# Tuning a nanobody against a halobacterial dehydratase

The target is a putative pterin-4-alpha-carbinolamine dehydratase from Halobacteria.

Target sequence, possibly one domain of the protein: MSDRLTDDEIQAQLPAAWDRDGDEIVRTFEFESYLEGVGFASAAGGLAEEAFHHPEMTIGWREVEVRLTTHDAGGITQKDIDLAERFDELAE

Starting nanobody, numbered sequentially along the chain like the target: QVQLQESGGGLVQAGGSLRLSCAASGSDVSNKLMGWYRQAPGKQREFVAISILGVTVYAGSVKGRFTISRDNAKNTVYLQMNSLEPEDTAVYYCNVLMRDQYYWGQGTQVTVSA

All structures and binding effects described here are computer predictions, not laboratory measurements.

## Step 1

Q: With the starting nanobody as the reference, what does K32->I + Y102->N do?

A: Predicted binding is greatly reduced, and the pair is dropped. In the reference, K32 in CDR1 hydrogen-bonds to the backbone of target E89 and E92. Y102 in CDR3 lies against target F31, E32 and E36, hydrogen-bonding to the two glutamates. Isoleucine has no side-chain donor and asparagine is much shorter than tyrosine, so either could be responsible. The variant cannot be placed reliably on the target.

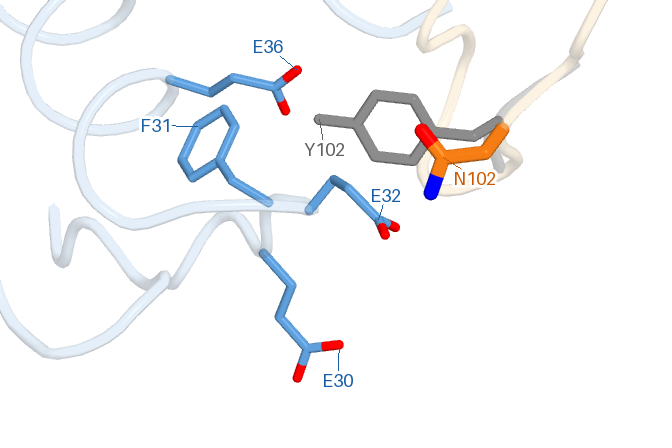
Y102->N near target F31, E32 and E36, with the old side chain gray, the new one orange and target residues blue. Only one of the repeated predictions is pictured each time, with dashes for its possible hydrogen bonds; the text goes by what most predictions agree on, which may be fewer bonds.

## Step 2

Q: How does N31->D + I50->L fare?

A: It comes out far behind in the prediction, with no dependable binding mode, and the reference stays. The nanobody's N31 in CDR1 only grazes target E89 and L90, while I50 in CDR2 rests against target E36. Aspartate might be repelled by E89, and leucine's different branching might fit poorly, but the two effects cannot be separated.

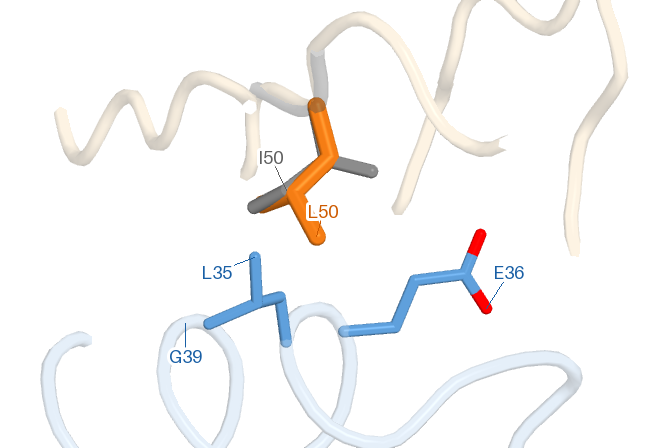
I50->L beside target L35, E36 and G39.

## Step 3

Q: What happens with K32->I + Y58->W?

A: The result is a large predicted loss, so neither is kept. The nanobody again gives up the lysine that bonds to the backbone of target E89 and E92, and Y58 in CDR2, which just brushes target L35, becomes bulkier. No trustworthy pose emerges. Sharing K32->I with step 1 makes that substitution a suspect, though it is never tried alone.

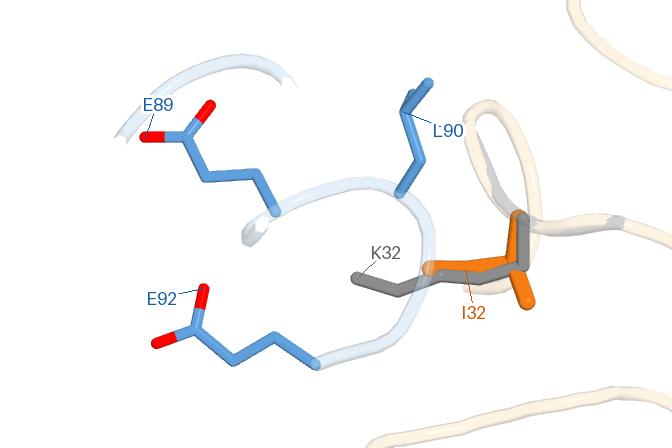
K32->I near target E89, L90 and E92.

## Step 4

Q: What is the effect of I52->A + L53->I in CDR2?

A: The modelled interface deteriorates sharply, and the pair is set aside. Originally, I52 sits against target A43 and L90, and L53 against L47 and L90. The smaller A52 hardly reaches those partners, and I53 only skims target L47 and R86. The nanobody shifts: its V55 meets target G46, but its L33 leaves target F31 and E36, and K32 loses its bond to E89. Filling this hydrophobic patch probably helps hold the whole pose.

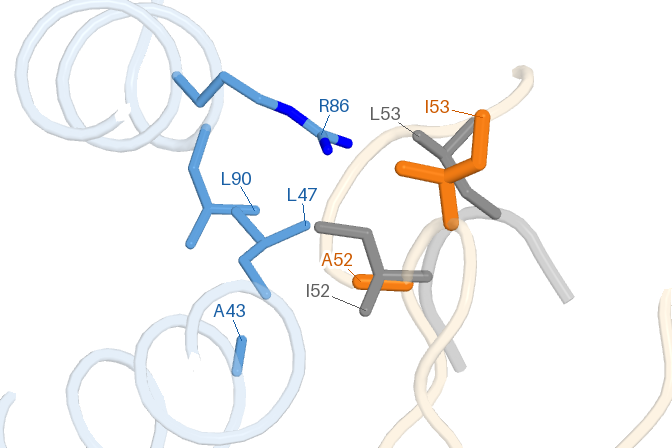
I52->A + L53->I with target A43, L47, R86 and L90.

## Step 5

Q: What about A59->D on its own?

A: Predicted binding is improved, and this variant becomes the reference. A59 in CDR2 has no consistent contact with the target, and D59 only brushes target L35. Meanwhile, the salt bridge from framework R45 to target E32 disappears. The contacts do not explain the gain.

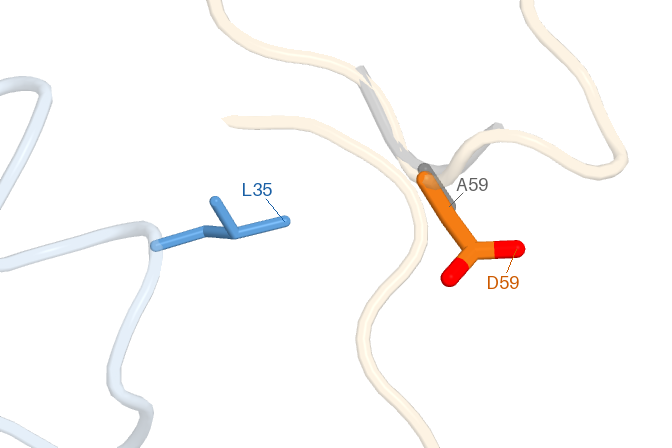
A59->D near target L35.

## Step 6

Q: Where does K32->R + D59->I lead?

A: It is expected to reduce affinity greatly, and the reference stands. The model finds no reliable pose. Arginine keeps the nanobody's positive charge, but its broad tip may not reproduce lysine's bonds to the backbone of target E89 and E92. Isoleucine also removes the newly adopted aspartate near target L35, so the cause is ambiguous.

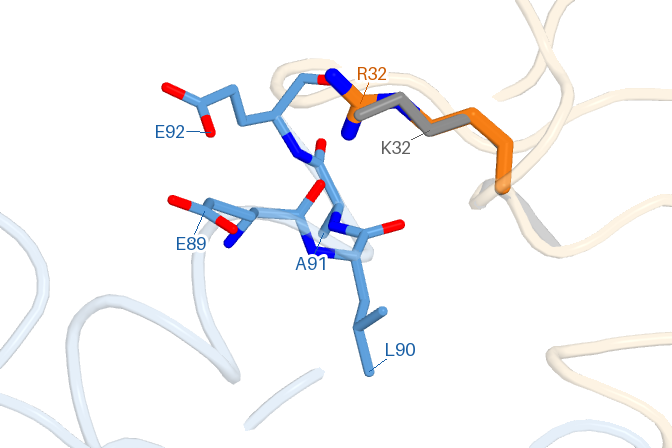
K32->R beside target E89, L90, A91 and E92.

## Step 7

Q: How does Y58->M + Y102->K compare?

A: It comes out ahead in the prediction, and both substitutions carry forward. At nanobody position 102, tyrosine's packing and hydrogen bonds give way to salt bridges with target E32 and E36, and the bridge from framework R45 to E32 returns. M58 grazes target L35 much as tyrosine does. Charge pairing plausibly outweighs the packing lost by nanobody Y37, V55 and L97 against target S33, G39 and A91, respectively, although M58 may contribute too.

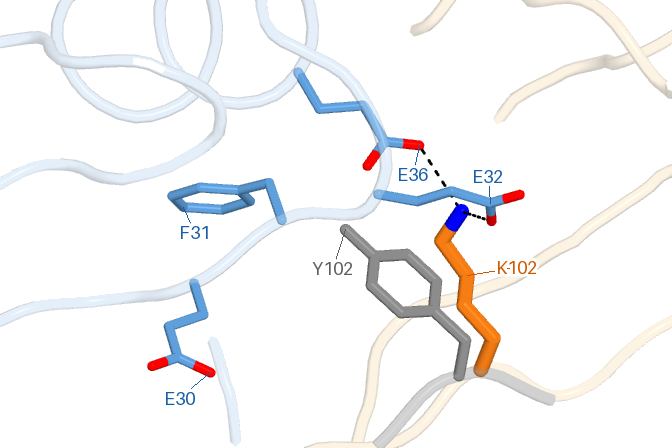
Y102->K with target F31, E32 and E36.

## Step 8

Q: What does L53->F do?

A: Predicted binding is steeply reduced, and leucine stays. The nanobody's L53 nestles among target A43, L47 and L90, whereas the phenylalanine variant has no convincing placement. Both side chains are hydrophobic, so shape is the likely issue: a rigid ring may not fit where leucine does.

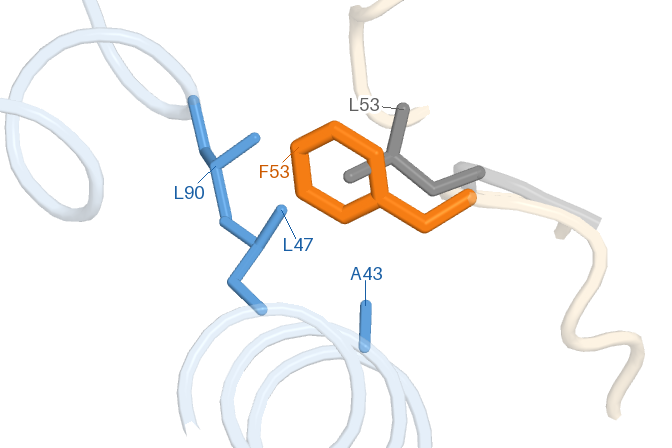
L53->F among target A43, L47 and L90.

## Step 9

Q: What follows from M58->R?

A: A large predicted loss follows, and M58 is retained. This CDR2 methionine makes only glancing contact with target L35, yet with arginine the complex cannot be modelled with confidence. So light a contact does not account for the outcome. A charge here might disturb the loop, but that is conjecture.

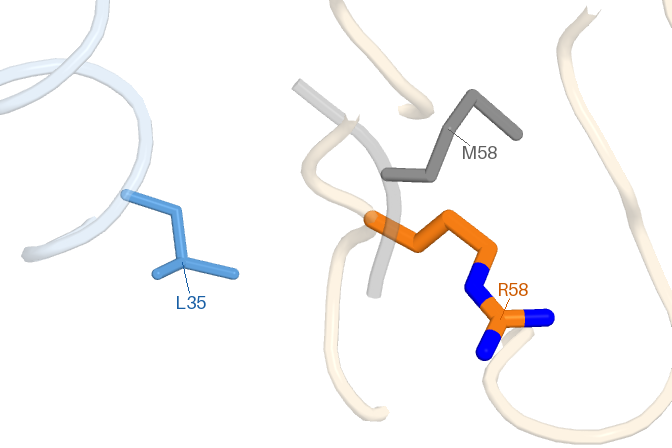
M58->R near target L35.

## Step 10

Q: How does D59->V + K102->H turn out?

A: The modelled interface deteriorates, leaving the reference in place. Nanobody V59 brushes target L35 as aspartate does. H102 lies against target F31, E32 and E36 and hydrogen-bonds to E36, but the salt bridges vanish, as expected for a mostly neutral side chain. Framework Y37 and F47 also lose hold of E36. New packing against target F40, S33 and A91 apparently fails to compensate, though the loss of D59 may matter as well.

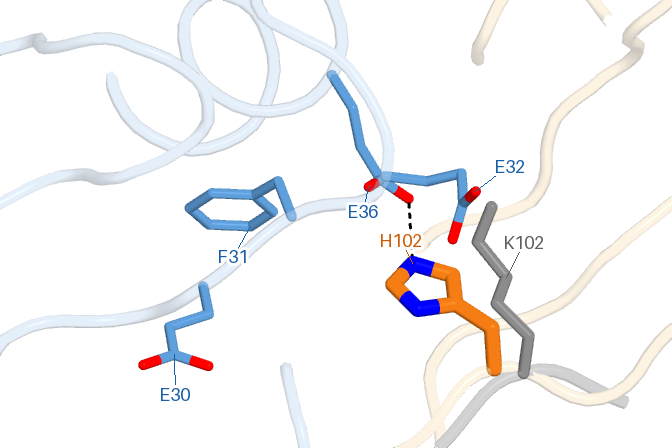
K102->H with target F31, E32 and E36.

## Step 11

Q: What comes of L33->M + D100->N?

A: The pair is expected to enhance affinity and forms the new reference. In CDR1, M33 keeps leucine's contact with target E36 and exchanges target F31 for F40. In CDR3, N100 replaces a salt bridge to target R27 with a hydrogen bond and keeps its backbone bond to target A91. Framework W104 loses contact with target E32. Flexible methionine may fit better, or shedding a negative charge may suit this acidic target; neither is tested separately.

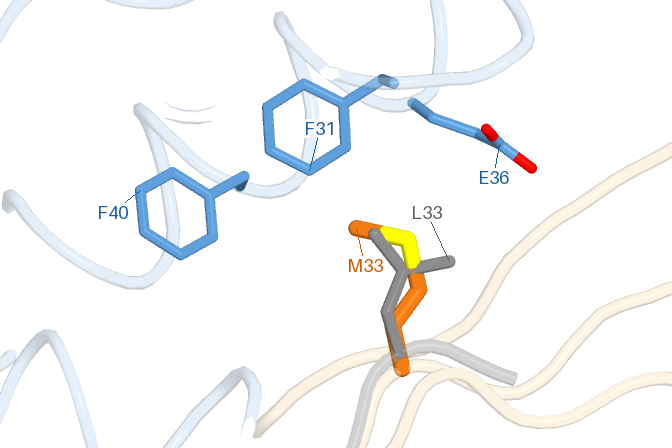
L33->M beside target F31, E36 and F40.

## Step 12

Q: What is the outcome of V55->T + D59->G?

A: The variant falls behind in the prediction and is not adopted. The nanobody's V55 rests against target S42 and A43. Threonine adds a hydrogen bond to S42 but loses A43, while G59 remains marginally in touch with target L35. The polar bond may be a poor trade for hydrophobic contact, or glycine may loosen CDR2.

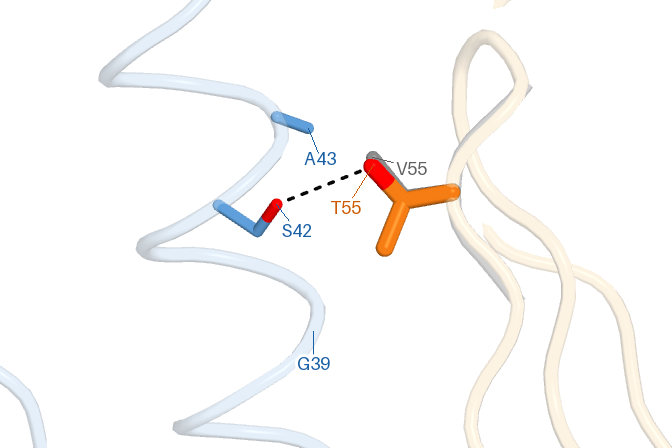
V55->T near target G39, S42 and A43.

## Step 13

Q: What does R99->Q do in CDR3?

A: The modelled interface deteriorates badly, so arginine remains. The backbone of nanobody R99 hydrogen-bonds to the backbone of target A91 and E92, while Q99 only grazes E92. Glutamine has the same backbone groups, which suggests that arginine's side chain helps position the loop, perhaps through attraction to the target's acidic C-terminus.

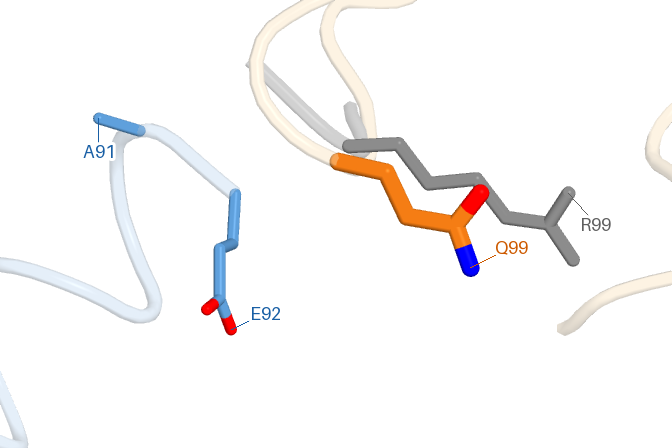
R99->Q beside target A91 and E92.

## Step 14

Q: How does L53->F fare now that the reference carries M33 and N100?

A: Once more there is a large predicted loss, and leucine is kept. Its contacts with target A43, L47 and L90 give way to an unresolved pose. The repeat supports the idea that this patch is selective about shape.

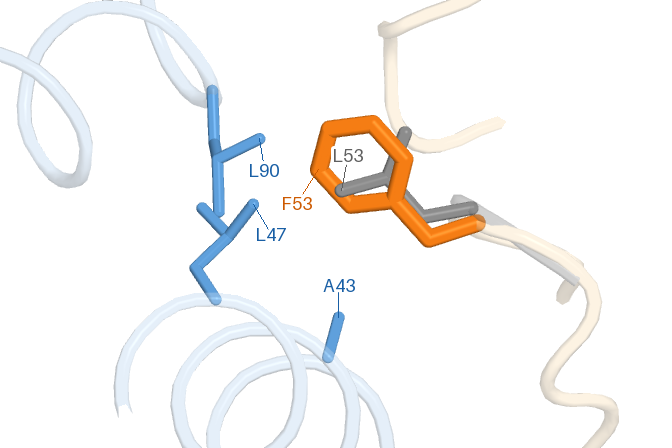
L53->F next to target A43, L47 and L90.

## Step 15

Q: What about N31->M + K32->G in CDR1?

A: Predicted binding is heavily reduced, and both are discarded. Nanobody N31 only skims target E89 and L90, but K32 bonds to the backbone of E89 and E92, and glycine has no side chain to do that job. The variant finds no credible placement. Every design lacking K32 has fared this way, though always with a second substitution present.

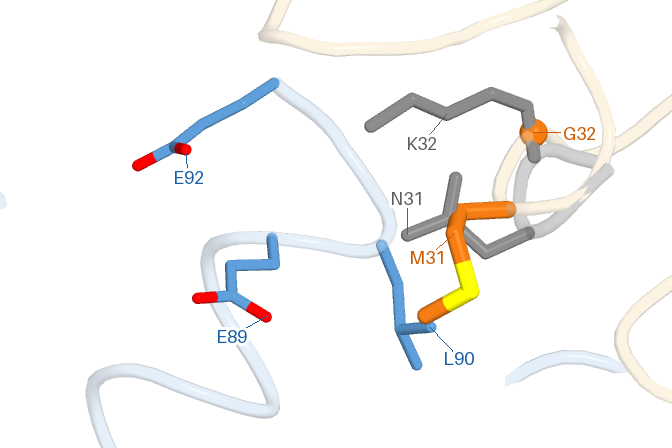
N31->M + K32->G near target E89, L90 and E92.

## Step 16

Q: How does K102->R compare?

A: Predicted binding is essentially unchanged, and the reference keeps lysine. Nanobody R102 preserves the salt bridge to target E36 but merely leans against E32, which also loses its bridge to framework R45. In return, nanobody L97 and W104 regain contact with target A91 and E32, respectively. Either positive side chain seems to suit this acidic spot.

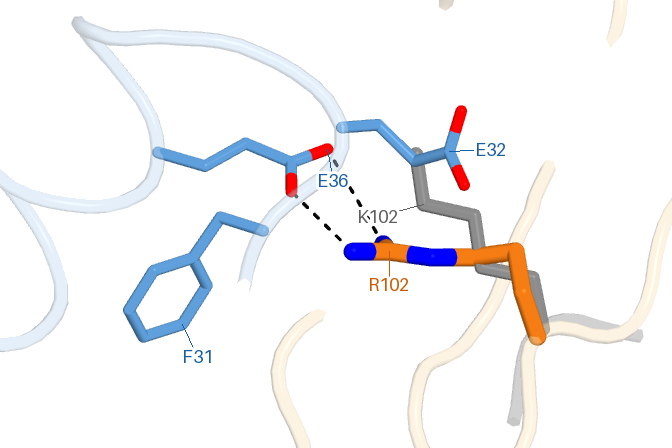
K102->R with target F31, E32 and E36.

## Step 17

Q: What happens with R99->N + N100->G?

A: The pair is expected to reduce affinity and is left out. Nanobody N99 loses arginine's backbone bonds and only brushes target A91 and E92. G100 keeps its backbone bond to A91 but has no side chain to reach target R27, and nanobody L53 slips off target A43. The result fits a positioning role for R99, though it is unclear why this pair costs less than R99->Q alone.

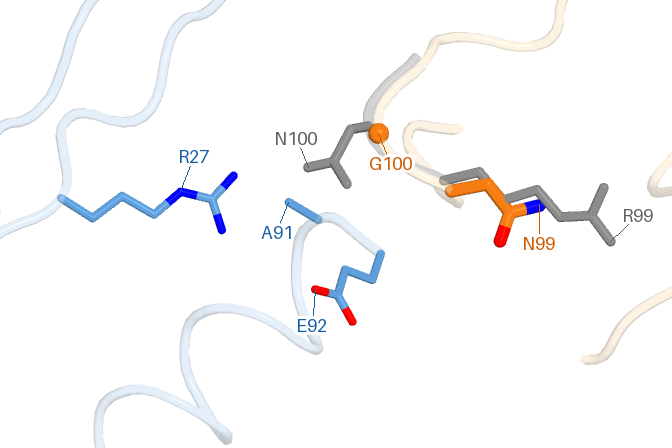
R99->N + N100->G near target R27, A91 and E92.

## Step 18

Q: What is the effect of V55->A + K102->H?

A: It comes out far behind in the prediction, and the reference holds. The nanobody's A55 scarcely reaches target S42 and A43, which valine covers. H102 touches target E32 and hydrogen-bonds to E36, but forms no salt bridge. As in step 10, framework Y37 and F47 lose their contacts with E36. Weakening both the hydrophobic and the charged regions may explain the size of the loss.

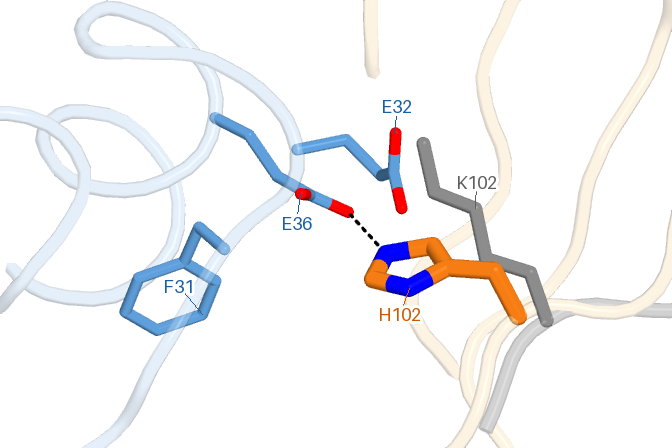
K102->H beside target F31, E32 and E36.

## What this target wants

The best design is the reference from step 11, carrying L33->M + Y58->M + A59->D + D100->N + Y102->K. It comes out far ahead of the start in the prediction, with a confidently modelled interface.

Final nanobody: QVQLQESGGGLVQAGGSLRLSCAASGSDVSNKMMGWYRQAPGKQREFVAISILGVTVMDGSVKGRFTISRDNAKNTVYLQMNSLEPEDTAVYYCNVLMRNQKYWGQGTQVTVSA

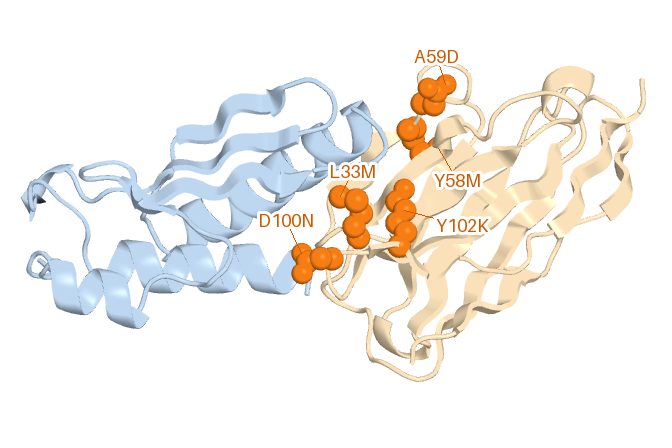
The final complex, with the target pale blue, the nanobody pale orange and side chains that differ from the start shown as orange spheres.

At target E32 and E36, the predictions favor a positive side chain at nanobody position 102, either lysine or arginine. Both histidine-containing variants fall behind. Framework Y37, R45 and F47 share this region, with I50 against E36 and V57 against target L35.

Along the target surface formed by S42, A43, L47 and L90, they favor well-fitted aliphatic side chains: nanobody I52, L53 and V55. Avoid phenylalanine at 53, and be wary of smaller or more polar residues in this group.

At the target's C-terminus, they favor keeping nanobody K32 and R99, which bond to the backbone of E89, A91 and E92. The evidence is direct for R99 and rests on paired substitutions for K32. Nanobody M33 against target F40 and a neutral N100 bonded to target R27 are favored together.

Finally, lightly touching positions still matter to predicted binding. The models favor aspartate at nanobody position 59 and strongly disfavor arginine at 58, for reasons the contacts leave open.